Scientist: The target is PhoU, a phosphate transport accessory protein from Bacillota, or possibly one domain of it.

Its sequence is MSPRIIFDNELKLLRENVAQMARKVEESYDELFKALAEQDENKIMELKKNDKAVSKKQREIESQCLFLITKQQPIVGDLRVVTASLKVVTDIERVGDHVSDMADLLLRLQMKDLSLFSVHVETMIMATREMLHEAVEMFIARDMEAAKRVIREDDIIDECFNKVKYDLIDSLKREVKDADECIDVLMLAKYLEKIGDHAVNIGEWEIFQETGNISDMRLL

The starting minibinder is QSDYIFLLQVLFEVFVKRYPEAAKKAAEFFSKIVDRYVEKNDDLTPEDLELIEKFFAEAKKVIESQ

Predicted complex (target, then binder):
Amino acid sequence: MSPRIIFDNELKLLRENVAQMARKVEESYDELFKALAEQDENKIMELKKNDKAVSKKQREIESQCLFLITKQQPIVGDLRVVTASLKVVTDIERVGDHVSDMADLLLRLQMKDLSLFSVHVETMIMATREMLHEAVEMFIARDMEAAKRVIREDDIIDECFNKVKYDLIDSLKREVKDADECIDVLMLAKYLEKIGDHAVNIGEWEIFQETGNISDMRLL
Amino acid sequence: QSDYIFLLQVLFEVFVKRYPEAAKKAAEFFSKIVDRYVEKNDDLTPEDLELIEKFFAEAKKVIESQ
């Protein structure tokens, strides 16, 4: 088997490992909001322990990337593939952190139905979830057209965030005895927005992997 | 050019994270690469390529010793 074919197979295995890490974080996201729907605080507390599995997978991927670079003498294009994978893994790990932060907020909110504060929160949860899934799938498939679509979908998340914010502001203007809870819901919406931002970053890393181009903020 | 330095920076950050004590010599080579890049335009000289090779050679030794 030629050295080039062996290296390409290793890059495929790398992407599969990134996918596995992403699926662990996607599961944590799903379990978080399922636990909220079931009002199961114990499941929320156990979900926060999932960081060890995600962190272990991240370390495995980092070691794999360093091994590939030192063993194979990669050309610049291959170096872009490996470094894009490292950056995507960082974005995925930060999504995991945001899921954990949202878990803390749900406990502070005593597992209250978020629709009491804004009907747009559920839409935001669903849109953010779909965007994250699409970002992971397009990176694995190296689908640059899907990457461009994912980047455009951030507008949906931003609009949902603004609607949640306006509902909370309207609540505060009328009469608010639970201002602390409104702020916690706004923070939860902000974490959802950040997850959308990480999905955009994954899209930009895919475009970088293919072309060497990325937004100016990323290259600086 | 700046793309290449960015790629090296990403790798170096992960390398130091994973092998903090063993990375000290590799960090030396990376620091020299950055200093030379800052002091000159975009073209890689034979000396720059040698520093890059030393960085990867040191990283390889560390990884293989684990």

Where does it sit?

Colleague: On a mostly helical surface, including the target's Glu62, Leu66, Ile69, Arg80, Thr83 and Phe208. The binder's first helix makes most contacts, helped by its third. All structures and binding effects here are predicted, not measured.

Scientist: Binder Leu7 rests on target Leu79, Arg80, Thr83 and Phe208, and binder Arg18 on Arg59, Glu62 and Leu66. Would Leu7→His with Arg18→His leave binding unaffected?

Colleague: No, predicted binding rises, making this mutant the parent that the next is built on and compared with. His7 keeps its packing and hydrogen-bonds to Thr83, while His18 hydrogen-bonds to Glu62 and Ser63. Removing a positive charge beside Arg59 may also help, though neither mutation can be credited alone.

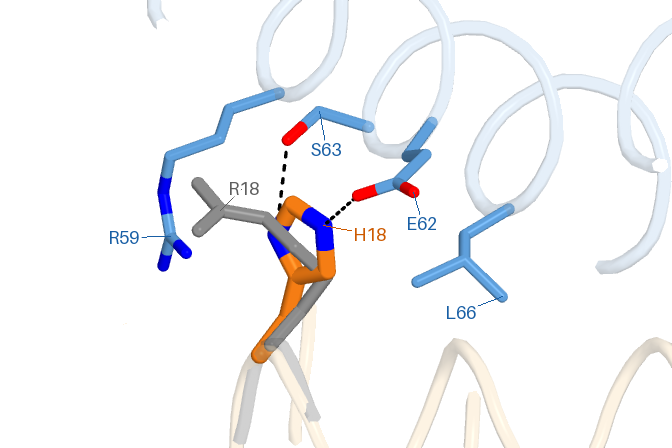
Arg18→His near target Arg59, Glu62, Ser63 and Leu66, with the old side chain gray, the new one orange and target residues blue. Here and below, any dashes link polar atoms that lie close in one sampled model; the description keeps to bonds found in a majority of the models.

Scientist: Binder Phe15 only grazes target Leu66, and Phe56, in the third helix, lies against Ile69. Any benefit from Phe15→Leu with Phe56→Val?

Colleague: None. The pair is a large predicted liability, so the parent stays. No reliable bound arrangement emerges. Shrinking both aromatic side chains might undermine the binder's own packing.

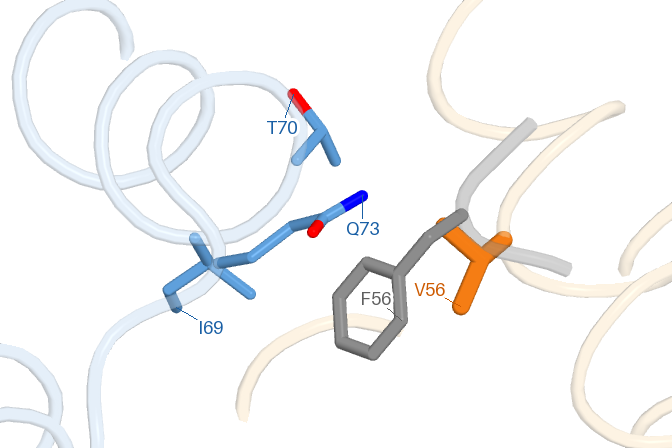
Phe56→Val beside target Ile69, Thr70 and Gln73.

Scientist: How does Phe15→Trp alone look, at that same glancing contact with Leu66?

Colleague: Very poor; modelled binding deteriorates sharply, again without a trustworthy placement. So slight a contact can't explain that. Phe15 may fit a space within the binder that tolerates little change of shape.

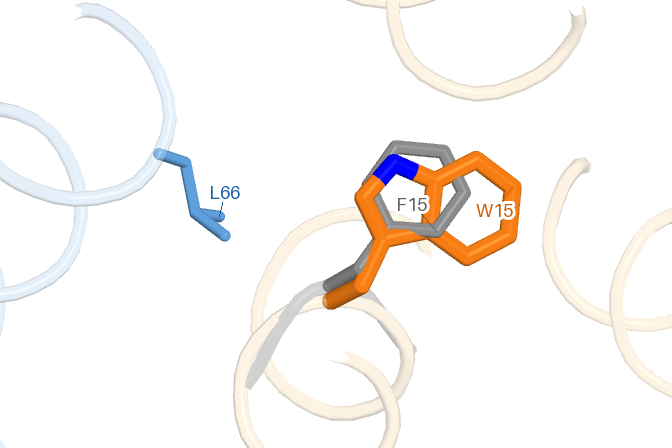
Phe15→Trp beside target Leu66.

Scientist: Binder Phe56 touches target Ile69, and Lys60 touches Thr70. Should I expect Phe56→Tyr with Lys60→Val to leave binding intact, or change it?

Colleague: Change it, for the worse, the predictions say. Yet Tyr56 hydrogen-bonds to the backbone of Ile69 and Thr70, Val60 still meets Thr70, and binder Glu64 gains a salt bridge to target Lys71. The contacts don't explain the loss, although valine generally suits helices less well than lysine.

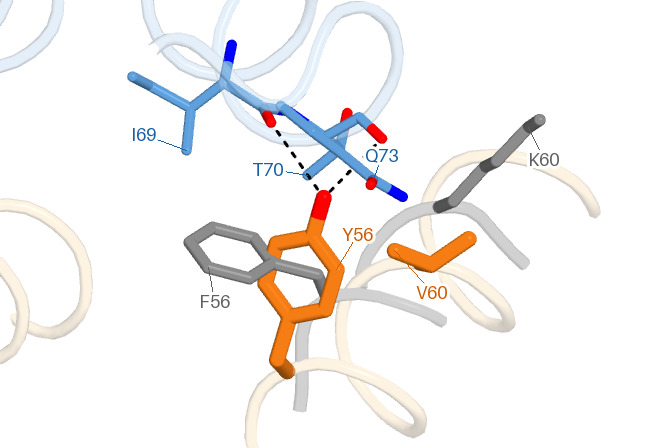
Phe56→Tyr and Lys60→Val near target Ile69, Thr70 and Gln73.

Scientist: In the parent, the first helix's Asp3 brushes target Gly212 and Ile214, and Leu11 sits against Ile69. What happens to affinity with Asp3→Glu and Leu11→Ile?

Colleague: Predicted affinity rises, and both mutations carry forward. Glu3 forms a salt bridge with target Arg80 and rests on Gly212, while Ile11 keeps Ile69. Glutamate's longer reach is a plausible reason, but isoleucine's shape could contribute too.

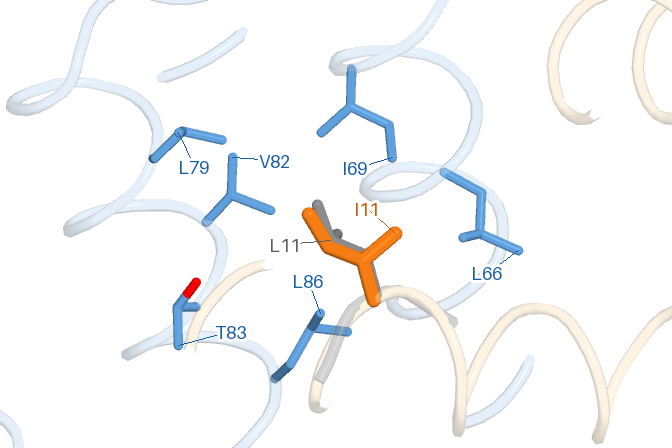
Leu11→Ile among target Leu66, Ile69, Leu79, Val82, Thr83 and Leu86.

Scientist: Ala59, in the binder's third helix, scarcely reaches target Thr70. Is it true that Ala59→Leu would leave binding unaffected?

Colleague: No, binding is expected to rise, and this becomes the parent. Leu59 still only skims Thr70, so target contacts don't account for the gain. The larger hydrophobic side chain may fill space between the binder's helices.

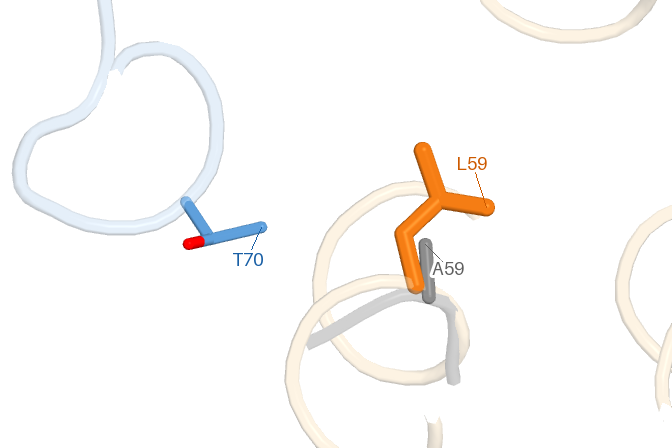
Ala59→Leu near target Thr70.

Scientist: Neither Gln1, at the binder's tip, nor Glu64, in its third helix, has a lasting target contact. Any benefit from Gln1→Met with Glu64→Leu?

Colleague: No predicted benefit or harm, so neither is kept. Met1 grazes target Ile214 and Leu64 lies against Phe67. These hydrophobic contacts may be too peripheral to matter.

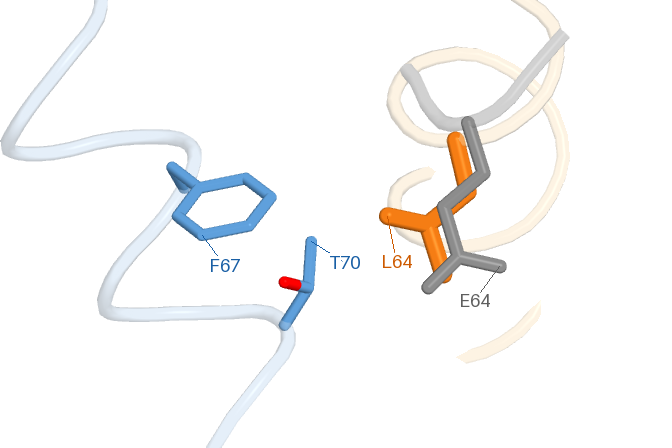
Glu64→Leu near target Phe67 and Thr70.

Scientist: Binder Ser2 lightly touches target Ile214, while Asp43, in a loop, has no regular target partner. How does Ser2→Asn with Asp43→Lys look?

Colleague: Poor; computed binding deteriorates. Asn2 still brushes Ile214 and Lys43 finds no partner. Binder Phe6 loses target Thr83, but the cause is unclear. The charge reversal or an altered helix start might disturb the binder itself.

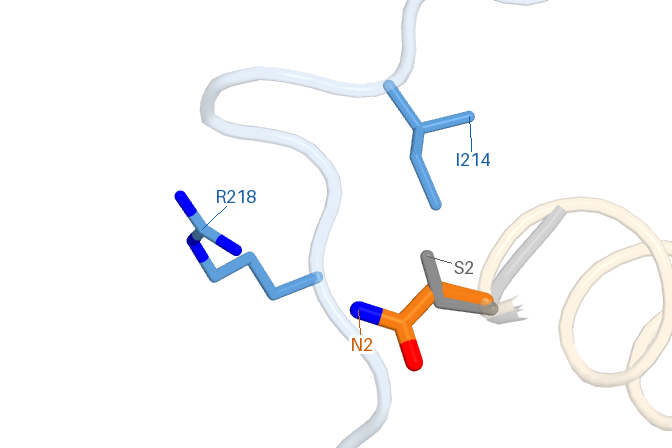
Ser2→Asn near target Ile214 and Arg218.

Scientist: Binder Tyr4 leans on target Leu79, and His7 hydrogen-bonds to Thr83 amid Leu79, Arg80 and Phe208. Should I expect Tyr4→Leu with His7→Asn to change binding?

Colleague: Expect it to stay about intact, and the parent stands. Leu4 loses steady contact and Asn7 gives up Phe208, but the hydrogen bond survives, and binder Ile11 picks up Leu79 and Thr83. A polar partner for Thr83 may matter more than a ring.

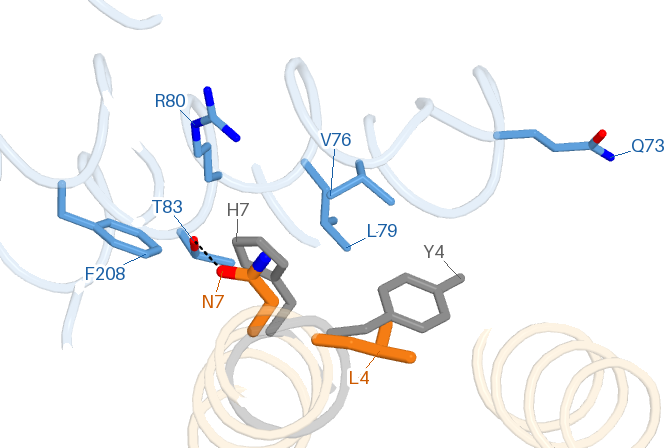
His7→Asn and Tyr4→Leu near target Val76, Leu79, Arg80, Thr83 and Phe208.

Scientist: Binder Val10 nestles against target Thr83, Leu86 and Lys87, and Ile63 against Leu66 and Phe67. What happens to affinity with Val10→Lys and Ile63→Val?

Colleague: Modelled affinity falls. Lys10 keeps those neighbors but brings a positive charge close to Lys87, while Val63 trades Leu66 for Thr70. Repulsion, reduced hydrophobic coverage or both could be responsible.

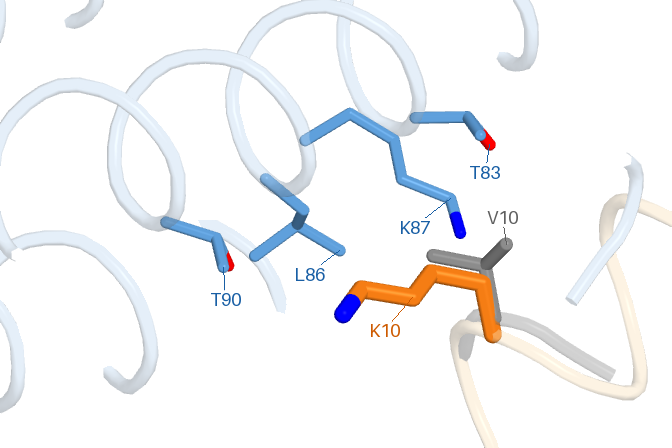
Val10→Lys near target Thr83, Leu86, Lys87 and Thr90.

Scientist: Binder Glu3 pairs with target Arg80 and touches Gly212, and Val14 meets Glu62, Leu66 and Leu86. Is it true that Glu3→Arg with Val14→Ala would leave binding unaffected?

Colleague: Yes, essentially unaffected in the predictions, so the parent stays. Arg3 loses the salt bridge but keeps Gly212, and Ala14 retains both leucines. New contacts may compensate, including a hydrogen bond from binder Tyr4 to the backbone of target Pro74. The salt bridge appears dispensable in this combination.

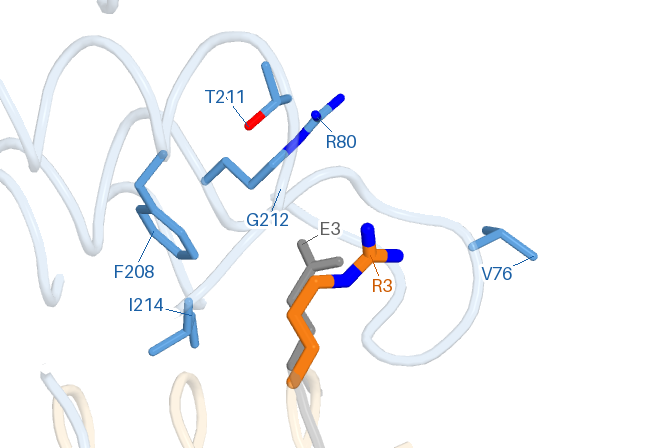
Glu3→Arg near target Arg80, Phe208, Gly212 and Ile214.

Scientist: Binder Phe6 lies against target Thr83, Trp205, Phe208 and Ile214, and Phe56 against Ile69. Any benefit from Phe6→Ala with Phe56→Gly?

Colleague: None; the predicted damage is large. The binder shifts, Ala6 touches target Leu220 instead, Gly56 has no stable contact, and binder Val10 leaves Leu86 and Lys87. Losing both rings probably removes hydrophobic anchoring, and glycine may weaken the helix, but their shares can't be separated.

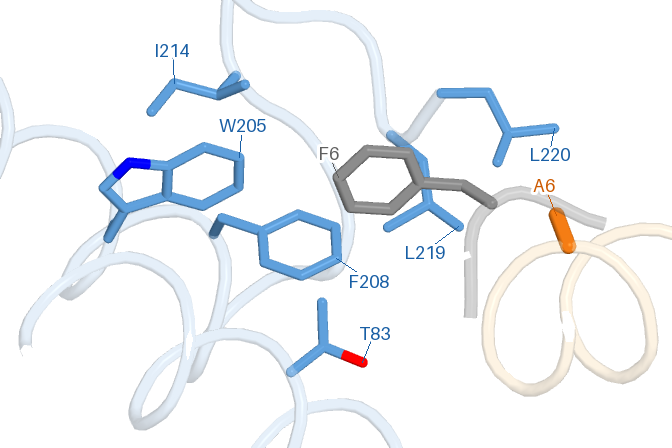
Phe6→Ala near target Thr83, Trp205, Phe208, Ile214 and Leu220.

Scientist: How does Gln1→Met look by itself, given that binder Gln1 has no consistent target contact?

Colleague: Unremarkable, with computed binding about unchanged, so it isn't adopted. Met1 finds no lasting partner either, as might be expected of a mobile chain end.

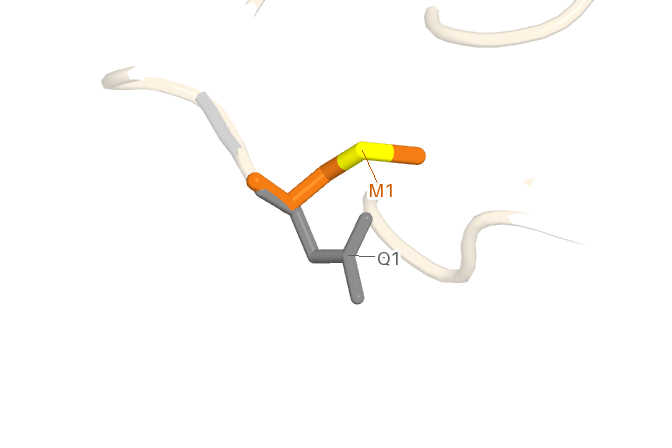
Gln1→Met, with no target residue close enough to be drawn.

Scientist: Take binder Glu3, paired with target Arg80, and Tyr4, on Leu79. Should I expect Glu3→Lys with Tyr4→Asn to preserve binding, or change it?

Colleague: Change it, for the worse, by prediction. Lys3 swaps the salt bridge for a hydrogen bond to the backbone of target Gly212, and Asn4 loses Leu79. Earlier mutants tolerate each loss separately, so losing both may be the trouble, though the substitutions differ.

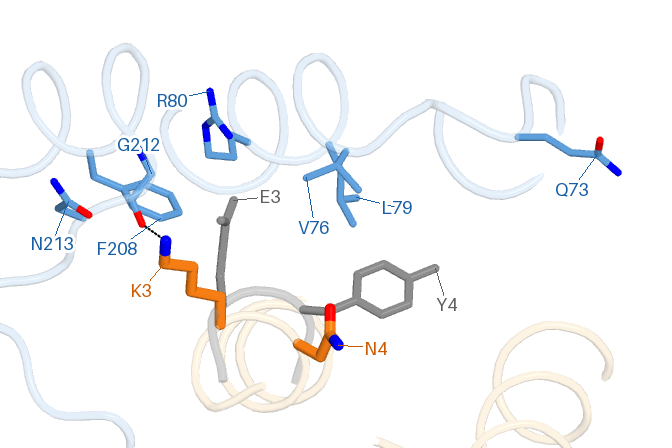
Glu3→Lys and Tyr4→Asn near target Val76, Leu79, Arg80 and Gly212.

Scientist: Binder Phe15 skims target Leu66, and Lys17 forms a salt bridge with Glu62, close to the like-charged Arg59. What happens to affinity with Phe15→Tyr and Lys17→Gln?

Colleague: Predicted affinity falls steeply. The binder moves, Tyr15 settles on Leu66, Gln17 has no steady partner, and binder Phe6 leaves target Thr83 and Trp205. Either the missing charge or the added hydroxyl could be to blame.

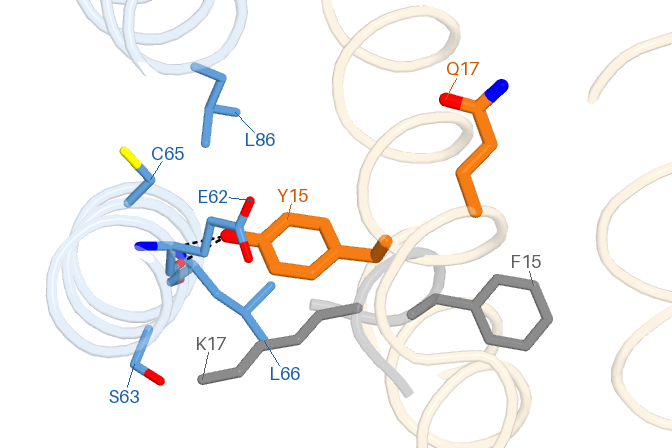
Lys17→Gln and Phe15→Tyr near target Glu62, Ser63, Leu66 and Leu86, with the parent overlaid on the mutant.

Scientist: From those same contacts with Leu66 and Glu62, would Phe15→Tyr with Lys17→Arg leave binding unaffected?

Colleague: No, modelled binding drops heavily, although Arg17 keeps the salt bridge and Tyr15 still grazes Leu66. That casts suspicion on tyrosine, without isolating it. Every mutant replacing Phe15 fares far worse, consistent with a close fit inside the binder.

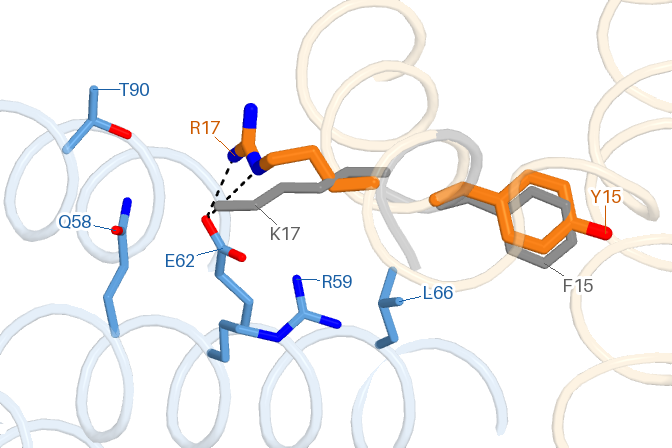
Lys17→Arg and Phe15→Tyr near target Gln58, Arg59, Glu62 and Leu66.

Scientist: Which design comes out best overall?

Colleague: The parent carrying Asp3→Glu, Leu7→His, Leu11→Ile, Arg18→His and Ala59→Leu. It is predicted to bind far better than the start, with a confidently modelled interface.

Its sequence is QSEYIFHLQVIFEVFVKHYPEAAKKAAEFFSKIVDRYVEKNDDLTPEDLELIEKFFAELKKVIESQ

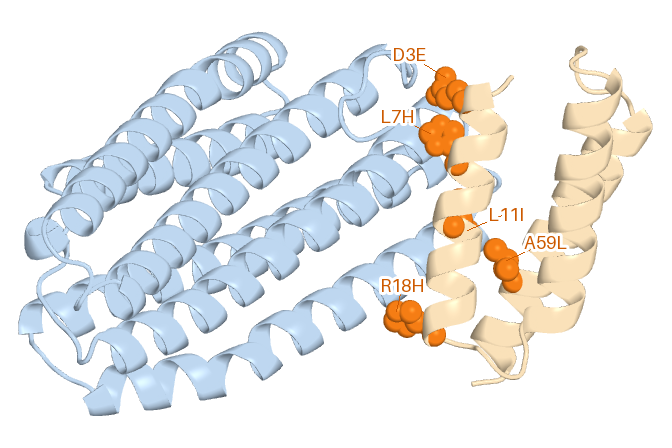
The final complex, with the target pale blue, the binder pale orange and side chains differing from the start as orange spheres.

Scientist: So what does this target want from a binder?

Colleague: The predictions favor a first helix mixing hydrophobic and polar contacts. That means aromatic Phe6 against target Trp205 and Phe208, and nonpolar residues at binder positions 10, 11 and 14 covering Leu86, Ile69 and Leu66. They favor histidine or asparagine at 7 to hydrogen-bond with Thr83, and Lys17 and His18 facing Glu62. Glu3 suits Arg80, though that pairing isn't essential.

In the third helix, they favor Phe56 on target Ile69, Lys60 on Thr70 and Ile63 on Leu66 and Phe67, with Leu59 in support. They disfavor replacing Phe15, despite its slight contact. On evidence from paired mutations only, they also warn against stripping the rings from 6 and 56, putting lysine at 10 beside target Lys87, and giving up the contacts of 3 and 4 together.